Nanobody substitutions against ribosomal RNA small subunit methyltransferase G

The target is ribosomal RNA small subunit methyltransferase G from Actinomycetota.

Target sequence: MAVSHSAALSCCRPPDTVSRETALLPSAAFHVKRDPLQQFLDVITDASQRLVADKSPAALAGHVTDARNSLPLLVGETGPLIDVGTGAGFPGVPLLLDRPELSGVLLDSRARRCEHLQEVVDRCDLHDRVEVVNLRVEEYAHGAGREAFGIAVARALAPPPVAIEFCLPLLRRGGVFVIHAGAVDADQLEQAAQALAGTVEQIVPVAGFSQRSQVVIRKQGPTPAQYPRRANAIAREPLVRPAD

Starting nanobody, numbered sequentially rather than by an antibody scheme: EVQLQASGGGFVQPGGSLRLSCAASGYTSGINSLGWFRQAPGKEREFVSAIGIRGDDRTYYADSVKGRFTISRDNSKNTVYLQMNSLRAEDTATYYCAPGPFVGGRYYGGNEAYWGQGTQVTVSS

This is the structural model for those sequences.
């Protein structure tokens, strides 16, 4: 029992009210989901590759909450934002969705992760302000990404001193790096930050977790030309001295 | 350090065509895309077109040039081309080549060192 509700105004030869019930897709097919966050999570759930260990709604909600813990730390900060080693899109995608005035880059060195991220960008209607970059961070920081960003974020990229070396070269003076970290050694963080022309501005405990912190590092000056070094050089000669 | 050289500008009548070139040299492994901005006297710079240069050759166009301009690449020469057809007086500007990212149609401040002198396009009857 199809009822044509064609809005074909003025039309055709016959002058009568030919109401053609087009067998159009249901209105749900024209009504693209208007919740970009849910579209992001759906892309993760539907992906054939394993992007997260646990795709359950509760686990994904946890990742979103974890990403959003950075929002108070980003008040007043200007973009563009880069998420370094973003993987499935955390923490960058929730942050970019919650700050629609920001442009951003989702950086991952793995091509299949970048294919996923491109689908996220397309499905969430982010393509006019978010770009996916498939490069290693040290290559990008010696190239187009050098000192180009106001905000850098990373989760599970590397131990914090190494993450500092990778991410601070991406920041312009006055930019901020927010890292999600476990237990932190404030002196080690400050040593690494100072080598990269920055300083630790805040260490904020994550509510409900005794061994998780968010660390805010402010870029204060130009990046010394040698940084970031290649990963094997960092491993051999870390910026942070051994504890006494 | 990446060096970008834009060339191929000139004088053309309305409806005419020009082809711009952007040649990249130096440290090119740190860039993922190349593109074009333009600036007319007394106006802000505006995005024109961009193309990926790493595997994926995804292209982007400003609405004002869609259907008239075509961007392409030749990775063996590290060069990106902008074929400009059906040129109009409002296309008159200095055209600059720049590396990505191009999101939001804006040049990010840290990239300005790459822009160089640009190449002049003048469309006049």
């Amino acid at each position: 029992m199809a009822v044509s509700h064609s809005a074909a105004l003025s039309c055709c030869r016959p002058p009568d009210t030919v109401s053609r019930e087009t067998a159009l897709l249901p209105s749900a097919a024209f009504h693209v989901k208007r919740d970009p966050l849910q579209q992001f999570l759906d892309v993760i759930t539907d992906a054939s590759q394993r992007l997260v260990a646990d795709k359950s709604p509760a686990a994904l909600a946890g990742h979103v909450t974890d990403a959003r813990n950075s929002l108070p730390l980003l008040v007043g900060e200007t973009g563009p934002l880069i998420d370094v080693g973003t993987g499935a899109g955390f923490p960058g995608v929730p942050l970019l969705l919650d700050r629609p005035e920001l442009s951003g880059v989702l950086l991952d060195s793995r091509a299949r992760r970048c294919e996923h991220l491109q689908e996220v960008v397309d499905r969430c209607d982010l393509h006019d302000r978010v770009e996916v970059v498939n490069l290693r961070v040290e290559e990008y920081a010696h190239g187009a990404g050098r000192e180009a960003f106001g905000i850098a974020v990373a989760r599970a990229l590397a131990p914090p001193p190494v993450a500092i070396e990778f991410c601070l070269p991406l920041l312009r003076r006055g930019g901020v790096f927010v890292i999600h970290a476990g237990a932190v050694d404030a002196d080690q963080l400050e040593q690494a930050a100072q080598a990269l022309a920055g300083t630790v501005e805040q260490i904020v405990p994550v509510a409900g977790f005794s061994q998780r912190s968010q660390v805010v590092i402010r870029k204060q000056g130009p990046t010394p030309a040698q940084y970031p070094r290649r990963a094997n050089a960092i491993a051999r000669e870390p910026l942070v001295r051994p504890a006494d | 350090e990446v060096q970008l050289q834009a060339s191929g500008g000139g004088f053309v009548q309305p409806g005419g065509s020009l082809r711009l070139s952007c040649a990249a040299s130096g440290y090119t492994s740190g860039i993922n895309s190349l593109g074009w901005f333009r600036q007319a006297p007394g106006k802000e710079r505006e995005f024109v077109s961009a193309i990926g240069i790493r595997g994926d050759d995804r292209t982007y166009y400003a609405d004002s040039v869609k259907g008239r301009f075509t961007i392409s690449r030749d990775n063996s020469k590290n060069t990106v081309y902008l074929q400009m057809n059906s040129l109009r007086a409002e296309d008159t500007a200095t055209y600059y080549c720049a590396p990505g990212p191009f999101v939001g149609g804006r040049y990010y401040g840290g990239n300005e060192a790459y822009w160089g002198q640009g190449t002049q396009v003048t469309v006049s009857s």

All structures and verdicts here come from computed predictions of the interface, not from measurements.

Mutant 1. L34M, in CDR1, is predicted to destabilize the complex. L34 has no consistent contact with the target, and with methionine the nanobody has no reliable placement. Exchanging a branched side chain for a more flexible one may disturb the support beneath the loop. The starting design remains the parent.

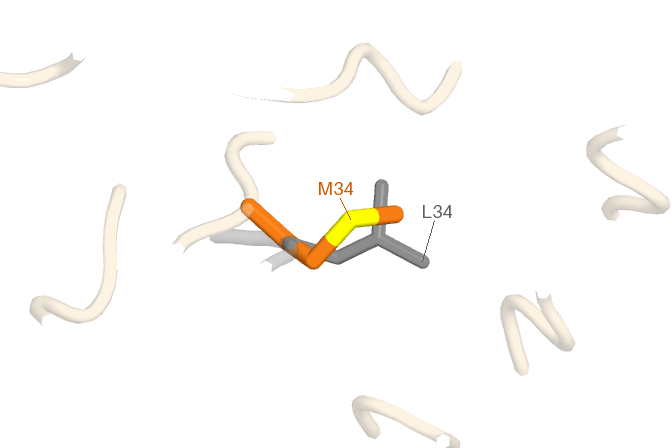
Close-up of L34M, with the old side chain gray and the new one orange; target residues, blue in close-ups, are too distant to appear here. Throughout, dashed lines are the polar contacts of just the one model drawn; the text follows the consensus of the predictions, so the two can differ.

Mutant 2. G109P, in CDR3, is predicted to be helpful. Neither residue keeps a contact with the target, but elsewhere in the loop binder P101 gains packing against target F149. Proline restricts the backbone, so it may favor a loop shape that brings P101 to this aromatic ring. The mutant becomes the parent.

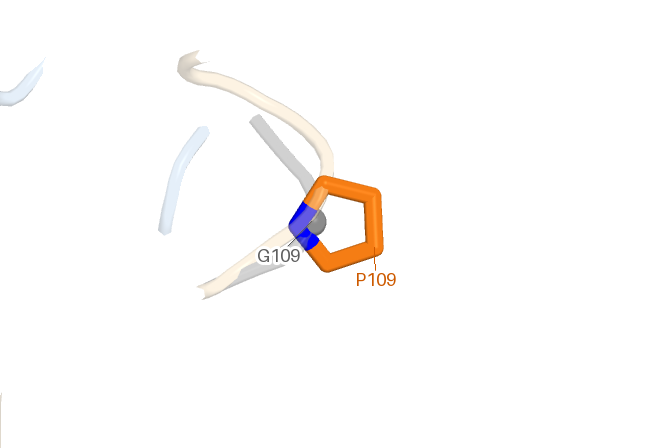
Close-up of G109P, with no target residue near enough to draw.

Mutant 3. P101Y, in CDR3, is predicted to weaken binding greatly. In the parent, the compact proline ring lies against the hydrophobic target residues V105 and F149. With tyrosine, no dependable binding mode emerges. The large phenol group probably fits this patch poorly, and the loop also loses proline's backbone constraint. P101 stays.

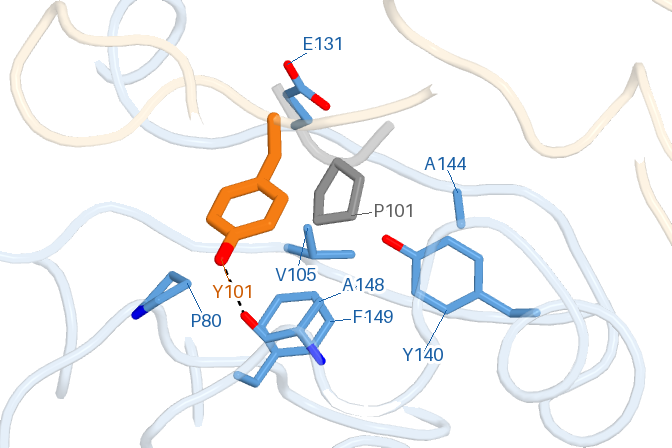
P101Y among target P80, V105, E131, Y140, A144, A148 and F149.

Mutant 4. G110P, in CDR3, underperforms the parent by a wide margin in silico. G110 only grazes target R146, E147 and A148, and the mutant cannot be placed with certainty. Although proline suits the preceding position, the loop may need glycine's backbone freedom here to run alongside the target. The substitution is dropped.

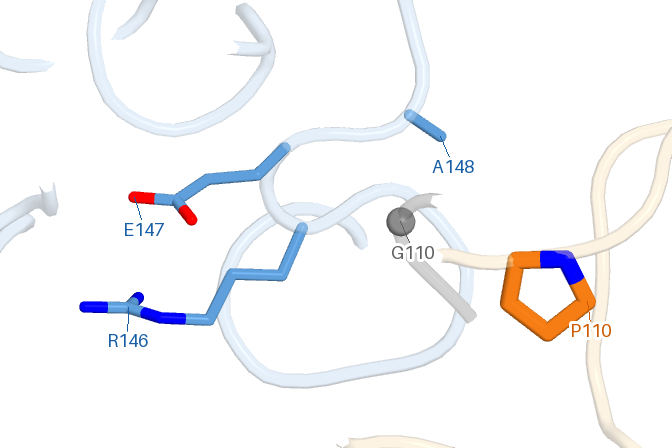
G110P laid onto the parent's pose, beside target R146, E147 and A148.

Mutant 5. With G100L in CDR3, the nanobody is expected to be a much weaker binder. G100 lightly brushes target A144, whereas the leucine mutant has no well-defined position on the target. Lying between binder P99 and P101, this site may have no room for a bulky side chain. The parent is unchanged.

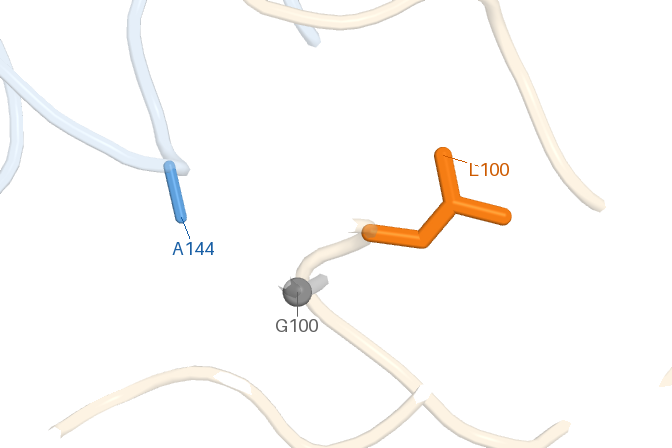
G100L next to target A144.

Mutant 6. N32F, in CDR1, is predicted to be very harmful. The parent's asparagine rests against target V133, and with phenylalanine the arrangement of the complex becomes uncertain. An aromatic ring could in principle complement valine, but it may be too large for this site beside a target strand. N32 is retained.

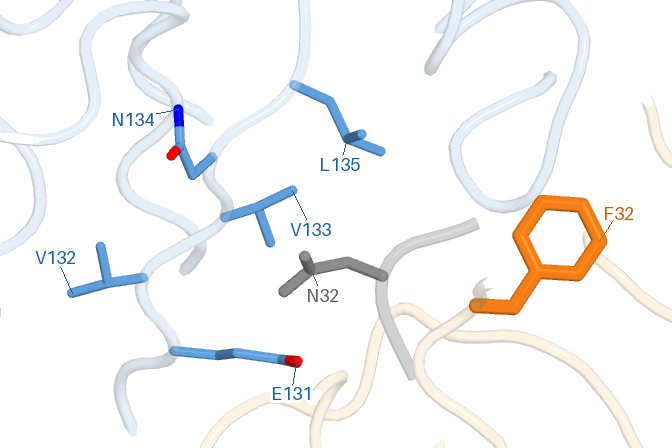
N32F overlaid on the parent's pose, with target E131, V132, V133, N134 and L135.

Mutant 7. P101F, in CDR3, is predicted to weaken binding. Proline's packing against target V105 and F149 gives way to an unreliable model of the complex. The penalty is smaller than with tyrosine, perhaps because there is no hydroxyl to bury. Both results suggest that proline's size and rigidity matter more than added hydrophobic surface, and the parent keeps it.

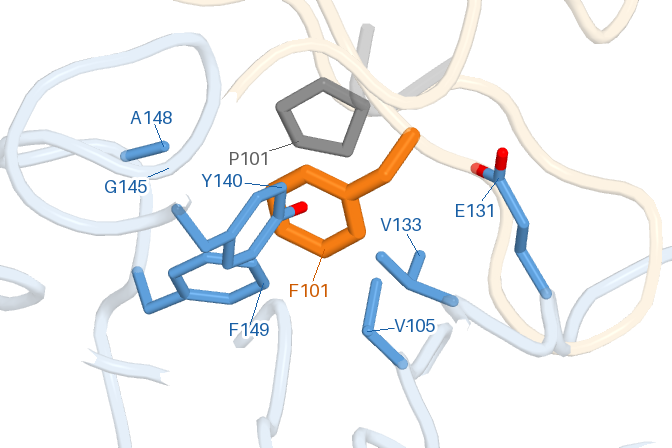
P101F superimposed on the parent's pose, with target residues including V105, Y140 and F149.

Mutant 8. G100V, in CDR3, is predicted to destabilize the complex severely. Glycine sits at the edge of contact with target A144, and valine leaves no trustworthy binding geometry. Being smaller than leucine is not enough, which points to very limited space or a backbone conformation that favors glycine. G100 stays.

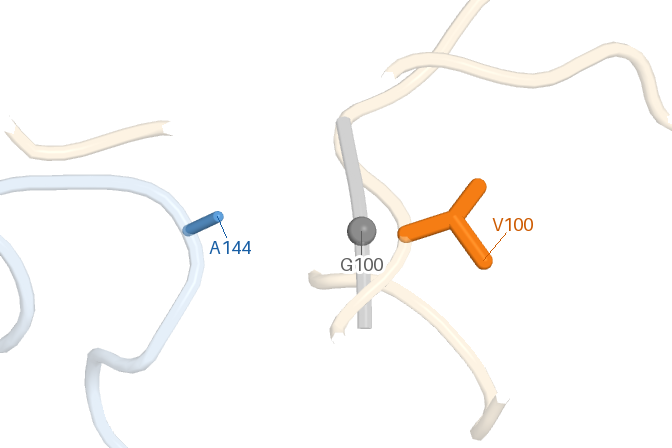
G100V laid onto the parent's pose, near target A144.

Mutant 9. S29H, in CDR1, strongly underperforms in silico. Serine makes only glancing contact with target L135 and E139, and the histidine mutant finds no convincing placement. The imidazole ring may crowd the nearby target helix or reshape CDR1. The substitution is not carried forward.

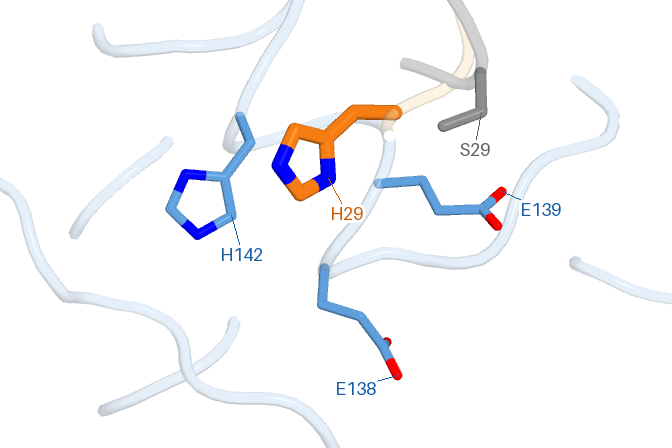
S29H with target E138, E139 and H142.

Mutant 10. Y107F, in CDR3, is predicted to strengthen binding greatly. Neither ring has a lasting target contact, but the nanobody shifts on the target. Binder R58 trades its salt bridge with target D122 for one with target E131. Binder N32 loses its packing against target V133, and binder F102 loses its backbone hydrogen bond to target E131. The benefit of removing the hydroxyl appears indirect, and these contacts do not fully explain it. The parent is now G109P+Y107F.

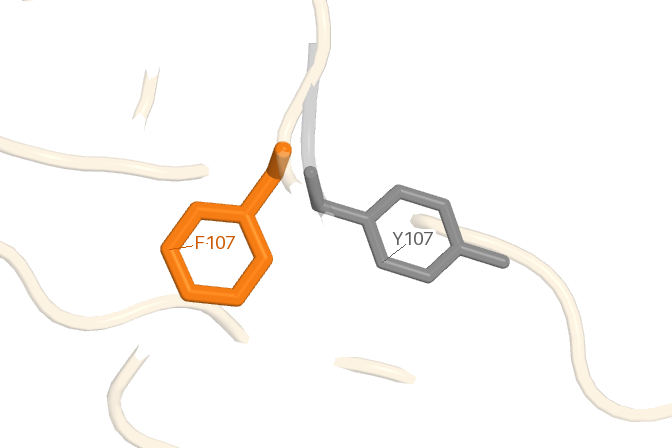
Close-up of Y107F, with no target residue within drawing distance.

Mutant 11. S33V, in CDR1, is predicted to stabilize the complex substantially. Valine, like serine, only skims target A144, but the nanobody moves again. Binder N32 now lies against target L135, binder N111 meets target R146, and binder Y114 hydrogen-bonds to the backbone of target H142. Binder V103 gives up its packing against target V130. The branched, nonpolar valine may settle the base of CDR1 and so reposition the contacting residues. The parent becomes G109P+Y107F+S33V.

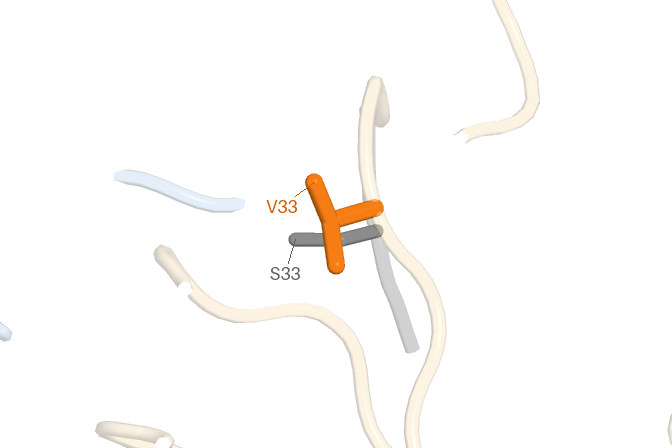
Close-up of S33V, with no target residue close enough to show.

Mutant 12. N111Q, in CDR3, is predicted to be harmless, with no clear benefit. Asparagine rests against target R146 and shares a backbone-to-backbone hydrogen bond with it. Glutamine preserves these interactions and adds a hydrogen bond to the same arginine. The cost of ordering and desolvating a longer side chain may offset that gain. The parent keeps N111.

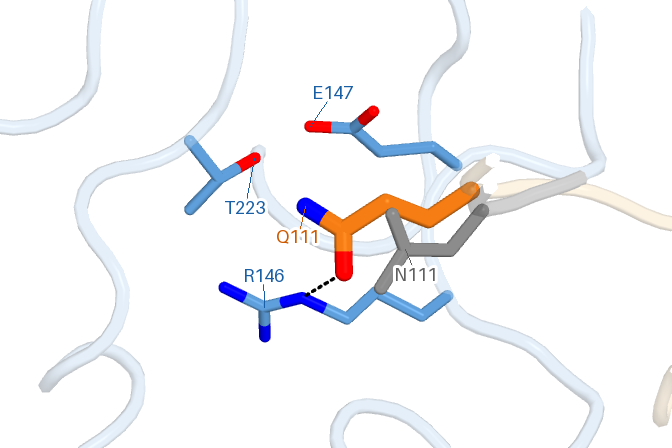
N111Q beside target R146, E147 and T223.

Mutant 13. G100R, in CDR3, is predicted to be highly harmful. Glycine still has only marginal contact with target A144, and arginine leaves the binding mode unresolved. A flexible, charged side chain fares as poorly as leucine and valine did, suggesting a constraint of space or backbone shape rather than polarity. Glycine is retained.

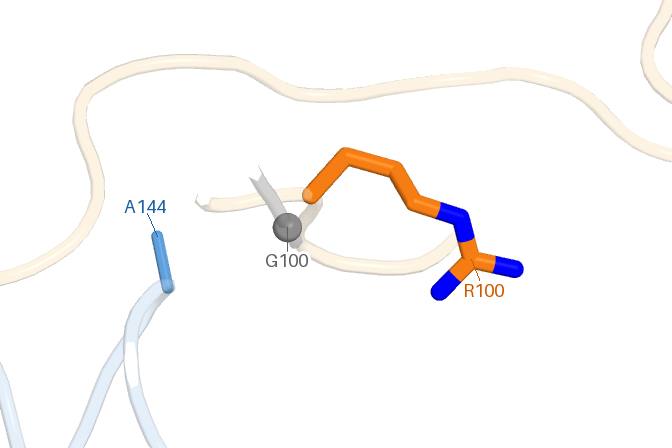
G100R overlaid on the parent's pose, next to target A144.

Mutant 14. With G105A in CDR3, the design is expected to be a far weaker binder. Binder G105 just reaches target D128, while alanine has no persistent target contact. So faint a contact does not explain so large a change. The loop may instead rely on backbone angles that are unfavorable for alanine. The parent stands.

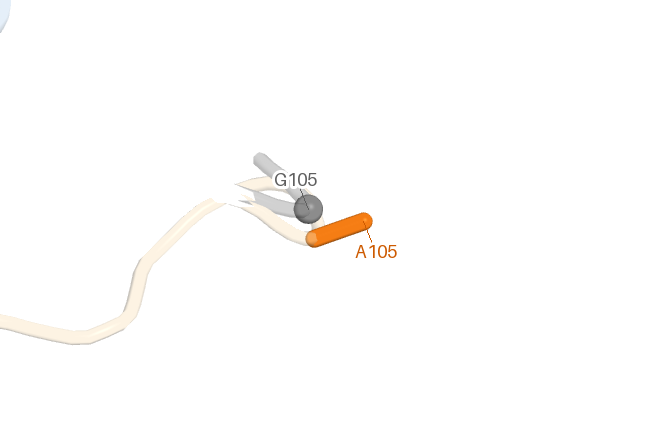
Close-up of G105A, with no target residue near enough to appear.

Mutant 15. V103H, in CDR3, is predicted to weaken binding sharply. Binder V103 nestles against target S103 and E131, but the histidine mutant cannot be reliably positioned. Although those neighbors are polar, the site seems to suit valine's compact shape better than a larger ring capable of hydrogen bonding. Valine stays.

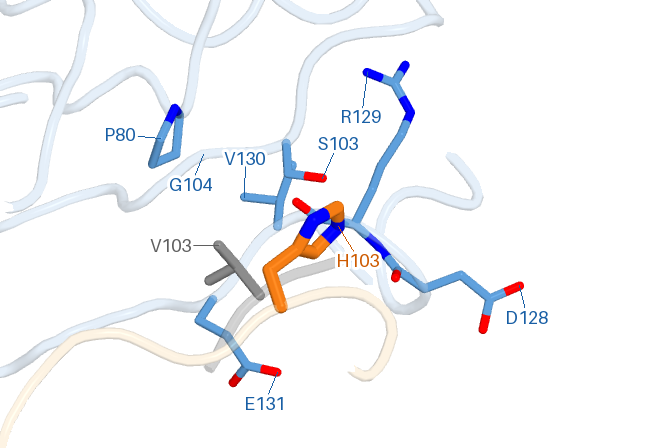
V103H laid onto the parent's pose, with target residues including S103, R129, V130 and E131.

Mutant 16. I53W, in CDR2, performs about as well as the parent in silico. Neither side chain consistently engages the target, which may be why the extra bulk is tolerated. Binder Y114 loses its packing against target G143 at no evident net cost. The substitution is not adopted.

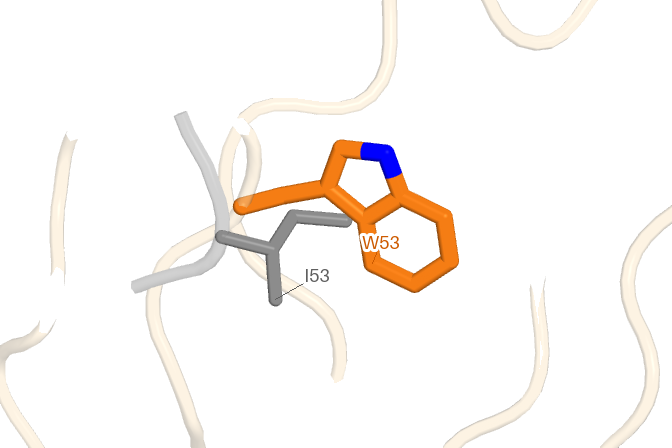
Close-up of I53W, with no target residue in drawing range.

The best design overall is S33V+Y107F+G109P. It far outperforms the starting nanobody in silico, and its interface is predicted with confidence.

Final sequence: EVQLQASGGGFVQPGGSLRLSCAASGYTSGINVLGWFRQAPGKEREFVSAIGIRGDDRTYYADSVKGRFTISRDNSKNTVYLQMNSLRAEDTATYYCAPGPFVGGRFYPGNEAYWGQGTQVTVSS

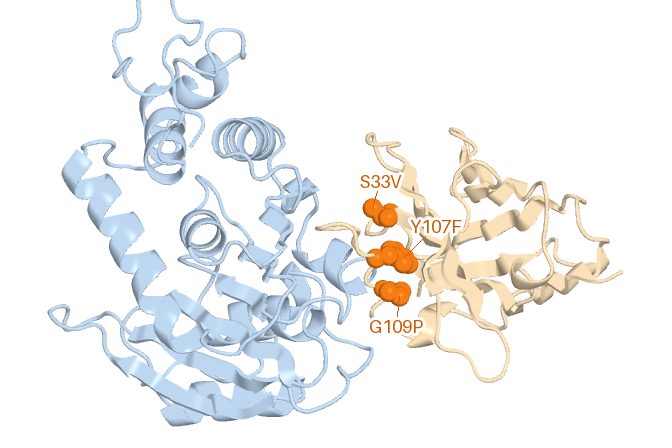
The whole final complex, with the target pale blue, the binder pale orange and the side chains of S33V+Y107F+G109P as orange spheres.

The predictions favor a binder that engages target H142 through F149 with close packing and backbone hydrogen bonds. Aromatic binder residues Y27 and Y114 lie against target H142, with Y114 also bonding to its backbone and contacting target G143 and R146. Binder G30 and N111 form backbone-to-backbone hydrogen bonds with target A144 and R146, respectively, and either asparagine or glutamine serves at position 111. Nonpolar side chains cover the same stretch: binder I31 meets target G143, binder P99 meets target G143 and A144, and binder P101 meets target A148 and F149.

Around this region, the modelled interface uses the modestly sized binder N32 against target L135, the compact binder V103 against target S103 and E131, and the aromatic binder Y108 against target P80. The positive charge of binder R58 pairs with target E131. The predicted gains come from valine at binder position 33, phenylalanine at 107 and proline at 109, which have little or no target contact and probably act by shaping the loops.

The predictions disfavor the larger rings tried at binder positions 29, 32, 101 and 103, as well as methionine at 34. They favor keeping glycine at binder positions 100, 105 and 110, where contact with the target is slight but every replacement tried is predicted to be very harmful.